Biochemist: An arginine in one of the target's loops faces a row of acidic side chains on the binder. The target is a putative XRE family transcriptional regulator from Micrococcales, and the binder is an 88-residue miniprotein.

Target: MAQFWQVTYTWRLREVMAANGMYATSDIIGHLAEHGITMSTSQAHRLVTGTPDRLNLTVLAALCHILGVTTDELIDTNTHLVGVKPRAIGDTERHPRRARNGPVIRPVRAVITPPPGADDQ

Starting binder: SEELERELRGVEEYARANLRNVLENFRDDLEDALERFEREAREGADAEEARRRLRRALLQAVRDFLEAVEFAYEHVRRRLREVRRRHQ

Structure prediction before any mutation:
């Protein structure tokens, strides 16, 4: 059985800021500045309202300190095992997604499940 | 005095931290713009529209950099004024 691990994440900065009484995206700017981190208003807006693909670890640590949370409270990760899928890039030939159940692998029931929905997992 | 020197070194460290962060954010904004452009090209986006979006993103990165530099300067200047006030 051909399988791979899929990782997704949710960036919860806006939610955690609200729990700390910071409702405007600009409310974090002064706090970051106290930690030697200076951003434009547009940069702060994107940090709060978007989902960063990259993040400086010093910024992450400062946010945790400012907001009184741990990293897992800002970055909610999900990892789940999925079966083999046809590639979107023109590989439409079927390959057996269940045929590769290796000898050490027991019957797989575990990752037949679809990924979690947008709101509940 | 020894205390003044210590406080000035603290302001210098604060300034260096800000400069590093400002430069890193600028680099990241540029990389994000280029990665988006490359992704759009792979996905078959119209070339003229992709180039216009890239240009806007690059210009925005420059504007953000200049604004961040101005903010960092004011933050450092404020701290330096406070040190001088305490020792005058």

How do they fit together?

Structural biologist: That arginine, R54, forms salt bridges with E31, D32 and E35 on the binder's first helix. The binder's second helix lies against target residues T38 to T41. All the structures here are computed, as is every verdict on whether binding rises, falls or holds; none is measured.

Biochemist: For the first trial, what happens to binding if we go with F71M?

Structural biologist: It is predicted to improve. On the second helix, F71 rests against the target's S40 and T41, whereas methionine reaches M39. A flexible, nonpolar chain may suit that neighbor better than a rigid ring suits the polar pair. F71M enters the working design, against which each new substitution is compared.

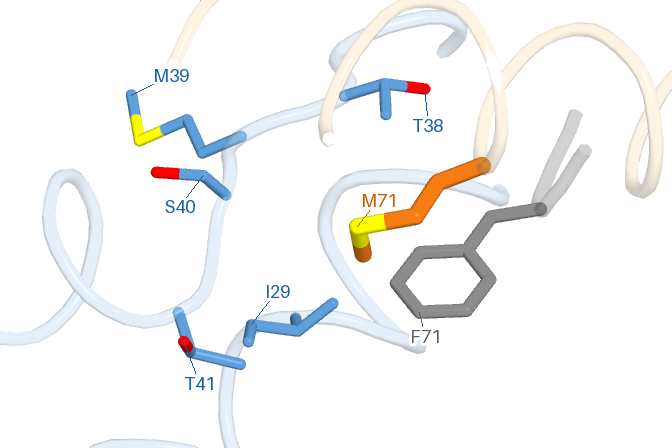
F71M near target residues T38, M39, S40 and T41, with the old side chain gray, the new one orange and the target blue. Each close-up shows one of several predicted models, with close polar atoms joined by dashes; the text follows the consensus of the predictions, so the two can differ.

Biochemist: Explain what R39T/E67L/H75L does to binding.

Structural biologist: It severely impairs predicted binding, and no reliable pose emerges. Binder R39 hardly meets the target, but E67 hydrogen-bonds to the target's T41 backbone, and H75 lies against its A33 and T38. Leucine can supply neither that side-chain bond nor a ring, although the blame can't be apportioned.

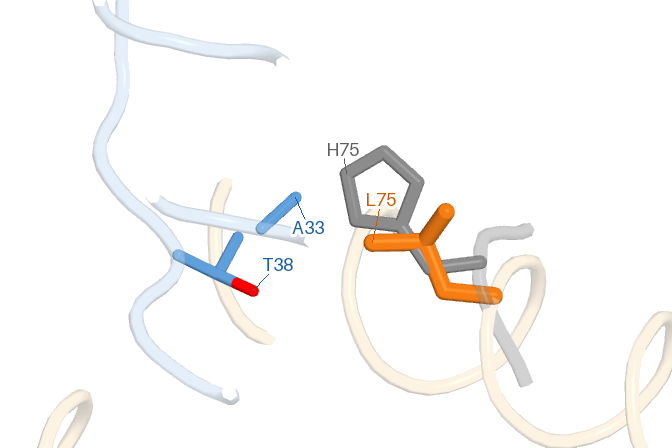
H75L beside target residues A33 and T38.

Biochemist: Would you expect Y14E/V22E to loosen the binder's hold?

Structural biologist: Yes, drastically, and the predicted pose becomes uncertain. Y14, on the first helix, covers the target's G36 and hydrogen-bonds to its A33 backbone, while V22 grazes its T38. Losing the ring or bringing charges against this uncharged patch could be responsible.

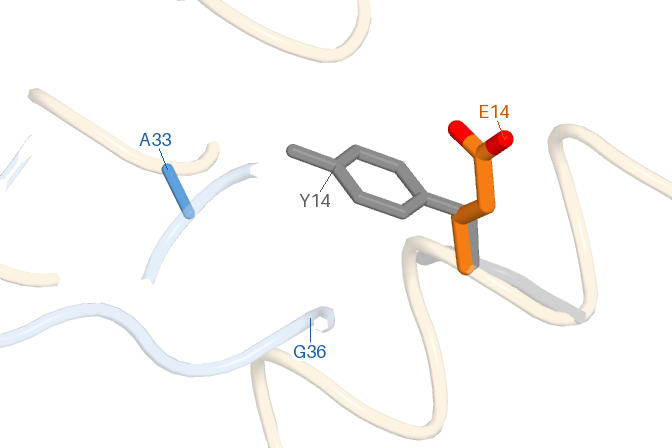
Y14E near target residues A33 and G36, with the variant laid onto the earlier pose.

Biochemist: Say we engineered in R39K. Gain, loss, or no real change?

Structural biologist: No real change is predicted. The arginine only brushes the target's D119, and lysine keeps the charge without any lasting contact. The working design retains R39.

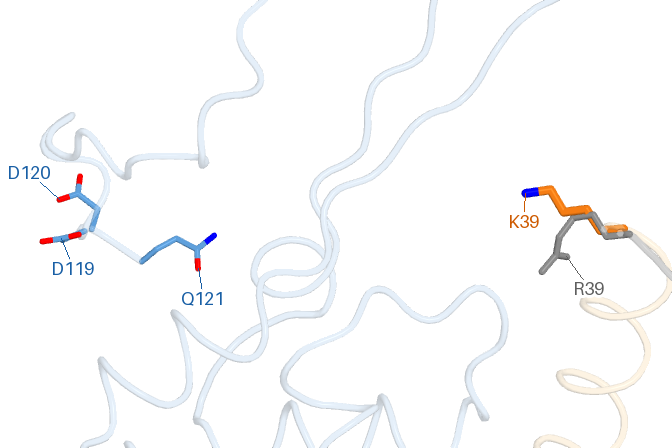
R39K with target residues D119, D120 and Q121.

Biochemist: What happens if we go with N18L/E31G?

Structural biologist: Predicted binding gets much weaker. Leucine lies against the target's G36 and I37 but cannot make N18's hydrogen bond to T38. Glycine gives up the salt bridge to R54 and may also destabilize the first helix. Binder A72 and H75 lose touch with T38 too, so the disturbance extends beyond the substituted positions.

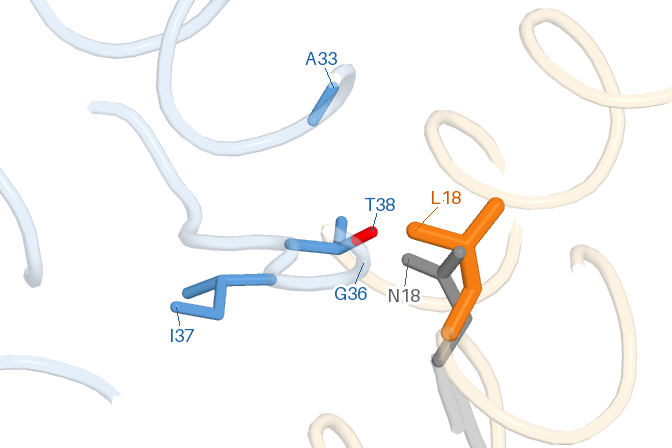
N18L among target residues A33, G36, I37 and T38.

Biochemist: Explain what E43R does to binding.

Structural biologist: It leaves computed binding about the same. Neither side chain at this first-helix position keeps contact with the target, which probably explains why reversing the charge matters so little. Binder E35 comes near the target's like-charged D53, at no evident cost. E43 stays.

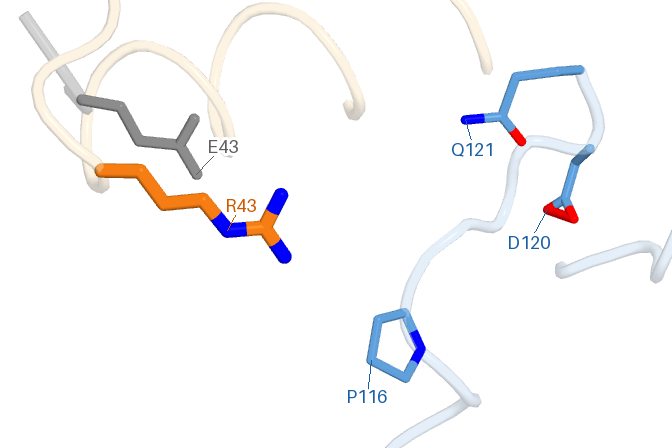
E43R with target residues P116, D120 and Q121.

Biochemist: Would you expect N18A/D28E to loosen the hold?

Structural biologist: Yes, it loosens in the prediction. Alanine cannot hydrogen-bond to the target's T38, and binder H75 again slips off that residue. D28 lies against R54 and bonds to it through its own backbone, whereas the longer glutamate merely skims the target's N56. Either substitution could account for the loss.

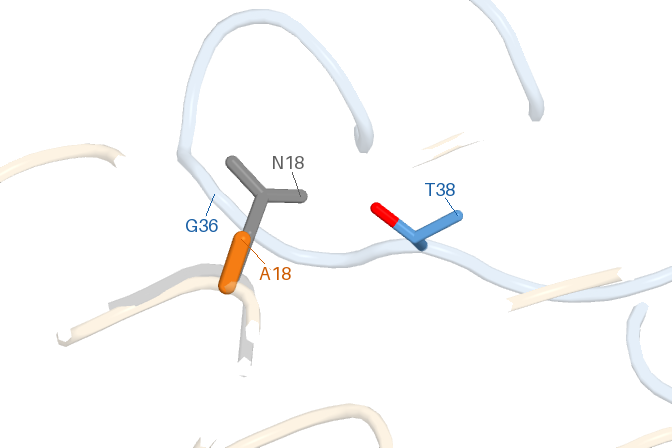
N18A near target residues G36 and T38, with the old binder laid onto the new pose.

Biochemist: Say we engineered in D28N/E35D. Gain, loss, or no real change?

Structural biologist: A predicted gain. N28 stays against R54, trading the backbone bond for a hydrogen bond to the target's N56, and the shorter D35 still forms the salt bridge with R54. Binder N25 also takes over from E24 in bonding to N56. Amides can both donate and accept hydrogen bonds, which may suit that asparagine, but the credit belongs to the pair. Both join the working design.

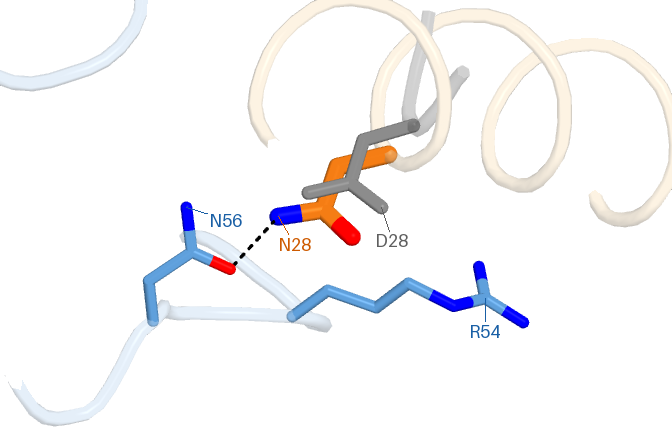
D28N beside target residues R54 and N56.

Biochemist: What happens if we go with E31D?

Structural biologist: Nothing much; predicted binding is roughly unchanged. In the working design, E31 now lies against R54 and bonds to it through the backbone, without a salt bridge. Aspartate keeps the packing but not the bond, while binder E24 settles against the target's N56. E31 remains.

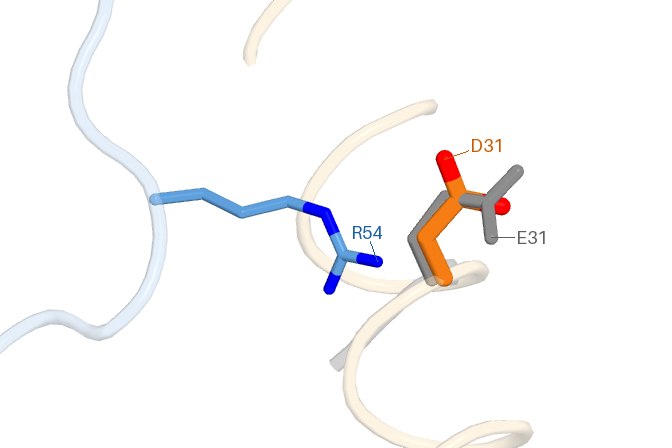
E31D beside the target's R54.

Biochemist: Explain what E31Y/M71N/R79H does to binding.

Structural biologist: It impairs it, by the prediction. Tyrosine still rests on R54, without the backbone bond, and H79 loses what is now only a faint touch on the target's E34. M71 fits against the target's T38 and M39, which the shorter, polar asparagine scarcely reaches. That is a plausible cause, though not an isolated one.

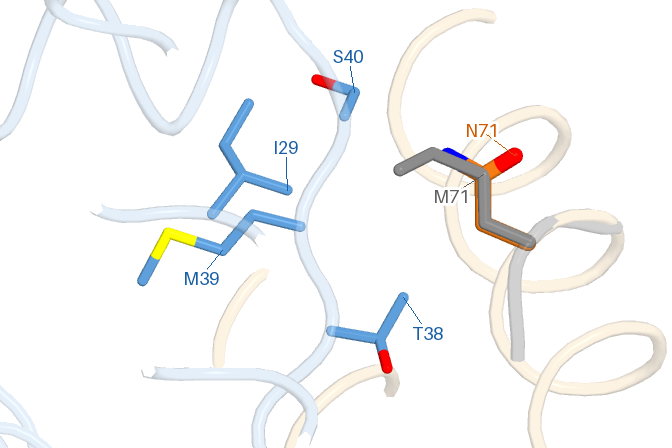
M71N near target residues I29, T38, M39 and S40.

Biochemist: Would you expect E31H to loosen the hold?

Structural biologist: No, the modelled hold is about the same. Histidine lies against R54 and lacks the backbone bond, just as aspartate does. A negative charge seems dispensable here, perhaps because binder D32 and D35 already pair with the arginine. The working design stays as it is.

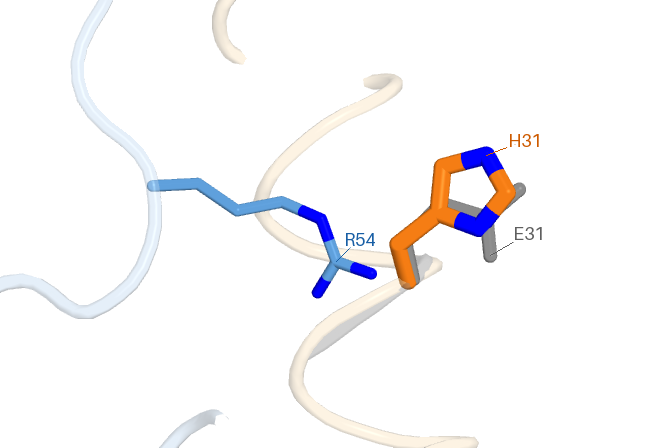
E31H beside the target's R54, with the old binder laid onto the new pose.

Biochemist: Say we engineered in N21S. Gain, loss, or no real change?

Structural biologist: No real change is expected. Like asparagine, serine touches the target's I37 and hydrogen-bonds to its T38 backbone, so a smaller polar group apparently suffices. Binder V22 gains contact with T38, while N25 loses its bond to N56. N21 is kept.

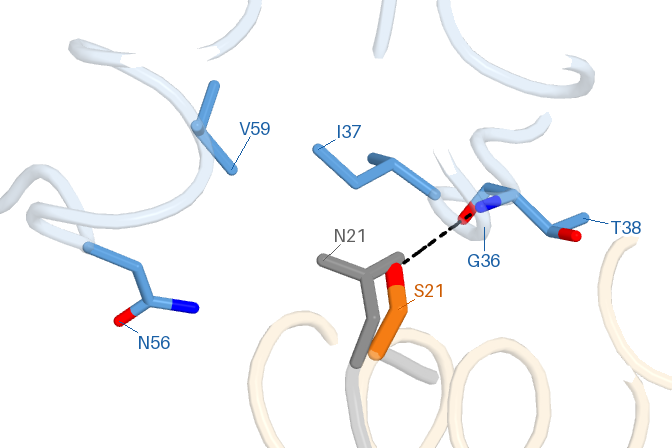
N21S among target residues G36, I37, T38, N56 and V59.

Biochemist: What happens if we go with H75F?

Structural biologist: Predicted binding hardly moves. Phenylalanine covers the target's A33 and T38 as histidine does, suggesting that the ring's flat face matters more than its nitrogens. It isn't carried forward.

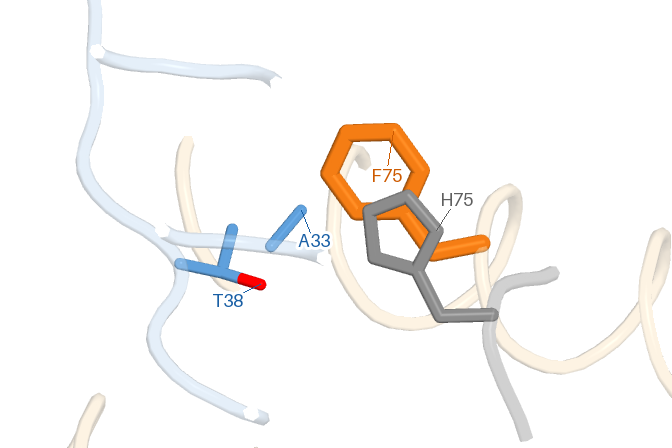
H75F against target residues A33 and T38.

Biochemist: Explain what E24V/N25D/R79Y does to binding.

Structural biologist: It sharply weakens computed binding. Valine makes closer contact with the target's N56, and Y79 has no steady partner. N25 hydrogen-bonds to the target's N56 and T38 backbone, but aspartate, whose side chain cannot donate a hydrogen bond, does neither. Binder N28 also lets go of N56, although N21 picks it up. I suspect the disrupted network, but the substitutions aren't separated.

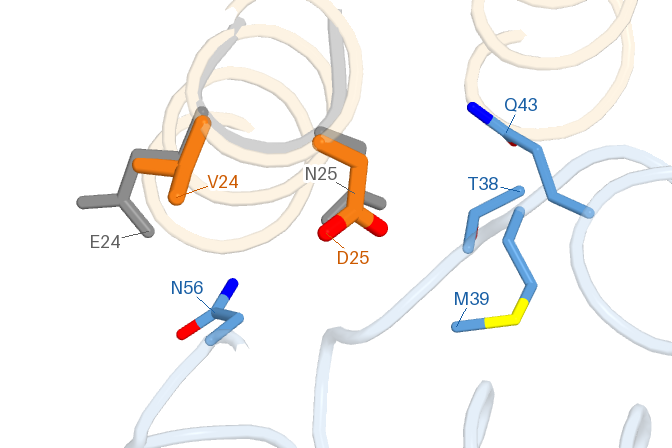
N25D/E24V near target residues T38, M39, Q43 and N56, with the old binder laid onto the new pose.

Biochemist: Would you expect R79Q to loosen the hold?

Structural biologist: Yes, it is predicted to loosen. R79, on the second helix, only grazes the target's E34, and glutamine makes no steady contact, so the contacts explain little. Attraction between opposite charges may still count at a distance, which would also fit the losses in the trials containing H79 and Y79.

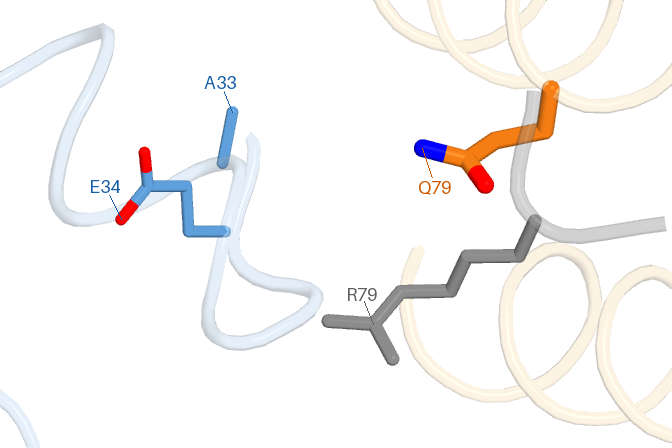
R79Q near target residues A33 and E34.

Biochemist: Say we engineered in R9E/E31L/H75Y. Gain, loss, or no real change?

Structural biologist: A gain, as modelled. Binder position 9 stays clear of the target. L31 preserves both the packing and the backbone bond with R54, and Y75 covers the target's A33 and T38 as histidine does. Leucine may suit the nonpolar stem of arginine, and tyrosine offers a broader ring, but the contacts are essentially unchanged and don't reveal which substitution helps. All three enter the working design.

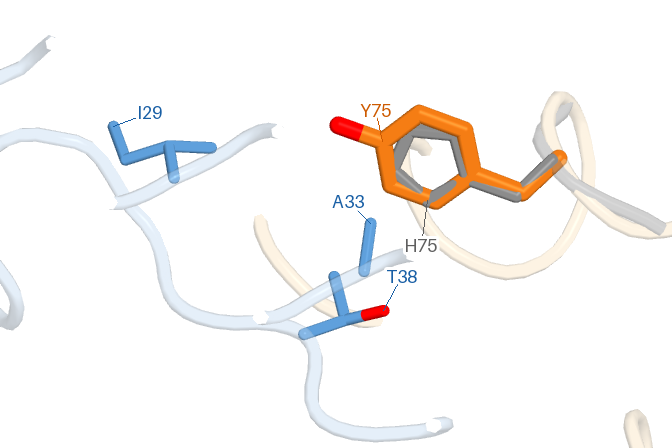
H75Y near target residues I29, A33 and T38.

Biochemist: What happens if we go with F26S/N28E/A68T?

Structural biologist: Predicted binding gets weaker. Serine loses F26's light touch on the target's Q43, and E28 bonds to the N56 backbone but leaves R54. T68 presses against the target's T38, M39 and S40, yet binder D64 loses its packing on S40, E67 its bond to the T41 backbone, and N25 its bond to N56. Threonine might crowd its neighbors, though the other substitutions could equally be at fault.

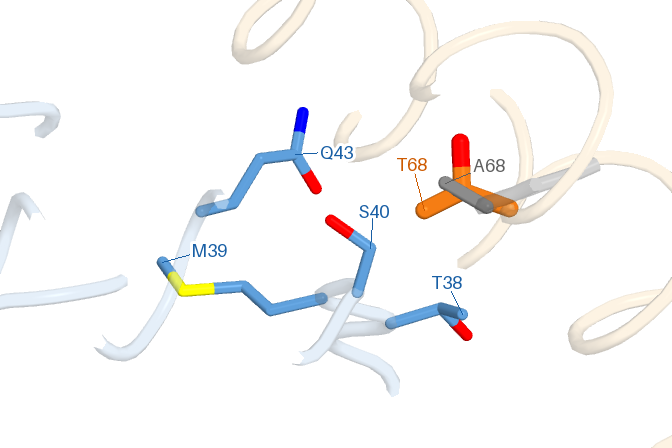
A68T among target residues T38, M39, S40 and Q43.

Biochemist: Explain what D35R does to binding.

Structural biologist: It impairs predicted binding. The salt bridge with R54 gives way to adjacent positive charges, so repulsion is the likely cause. Binder E67 also loses a hydrogen bond to the target's T41, while E24 gains one to N56. D35 stays.

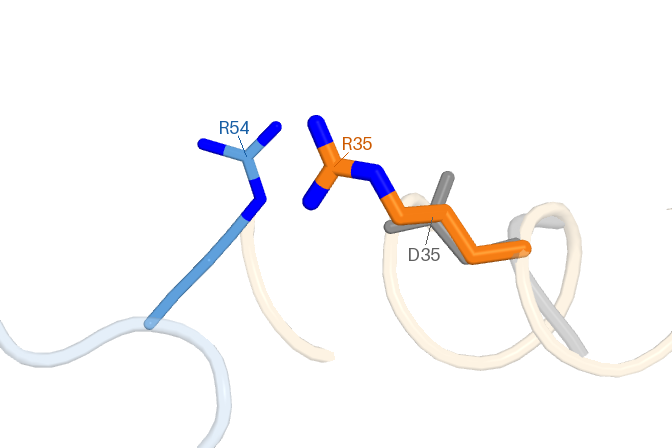
D35R beside the target's R54.

Biochemist: Which design comes out best overall?

Structural biologist: The one carrying R9E/D28N/E31L/E35D/F71M/H75Y. It is predicted to bind far better than the starting design, with a confidently modelled interface.

Final binder: SEELERELEGVEEYARANLRNVLENFRNDLLDALDRFEREAREGADAEEARRRLRRALLQAVRDFLEAVEMAYEYVRRRLREVRRRHQ

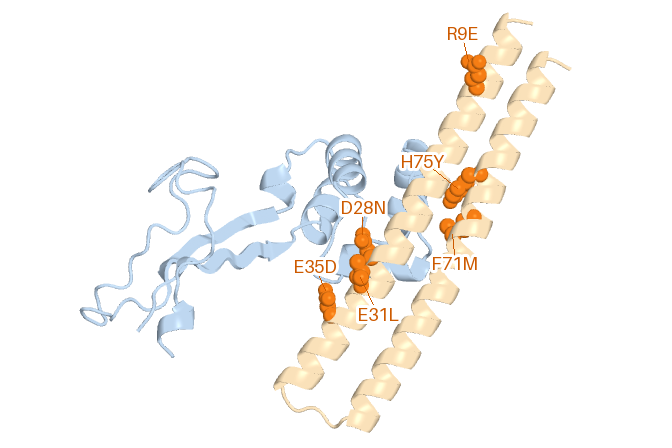
The final complex, with the target pale blue, the binder pale orange and side chains that differ from the start as orange spheres.

Biochemist: So what does this target want from a binder?

Structural biologist: The predictions favor acids facing its arginines: binder D32 and D35 at R54, and D29 and D64 at R46, though only position 35 is probed directly. Position 31 lies against R54 but needs no charge. Along the target's G36 to T38 and N56, the best design uses Y14 and the neutral hydrogen-bonding side chains N18, N21, N25 and N28, with serine tolerated at 21.

On the second helix, the predictions favor methionine at 71 against the target's M39, a ring at 75 over its A33 and T38, and arginine at 79 near its E34, with E67 retained for bonding to T41. They argue against a positive charge at 35 or glutamine at 79. More tentatively, since the evidence comes from combined substitutions, they argue against acids at 14 and 25, glutamate at 28, and nonpolar replacements for the hydrogen-bonding side chains at 18 and 67.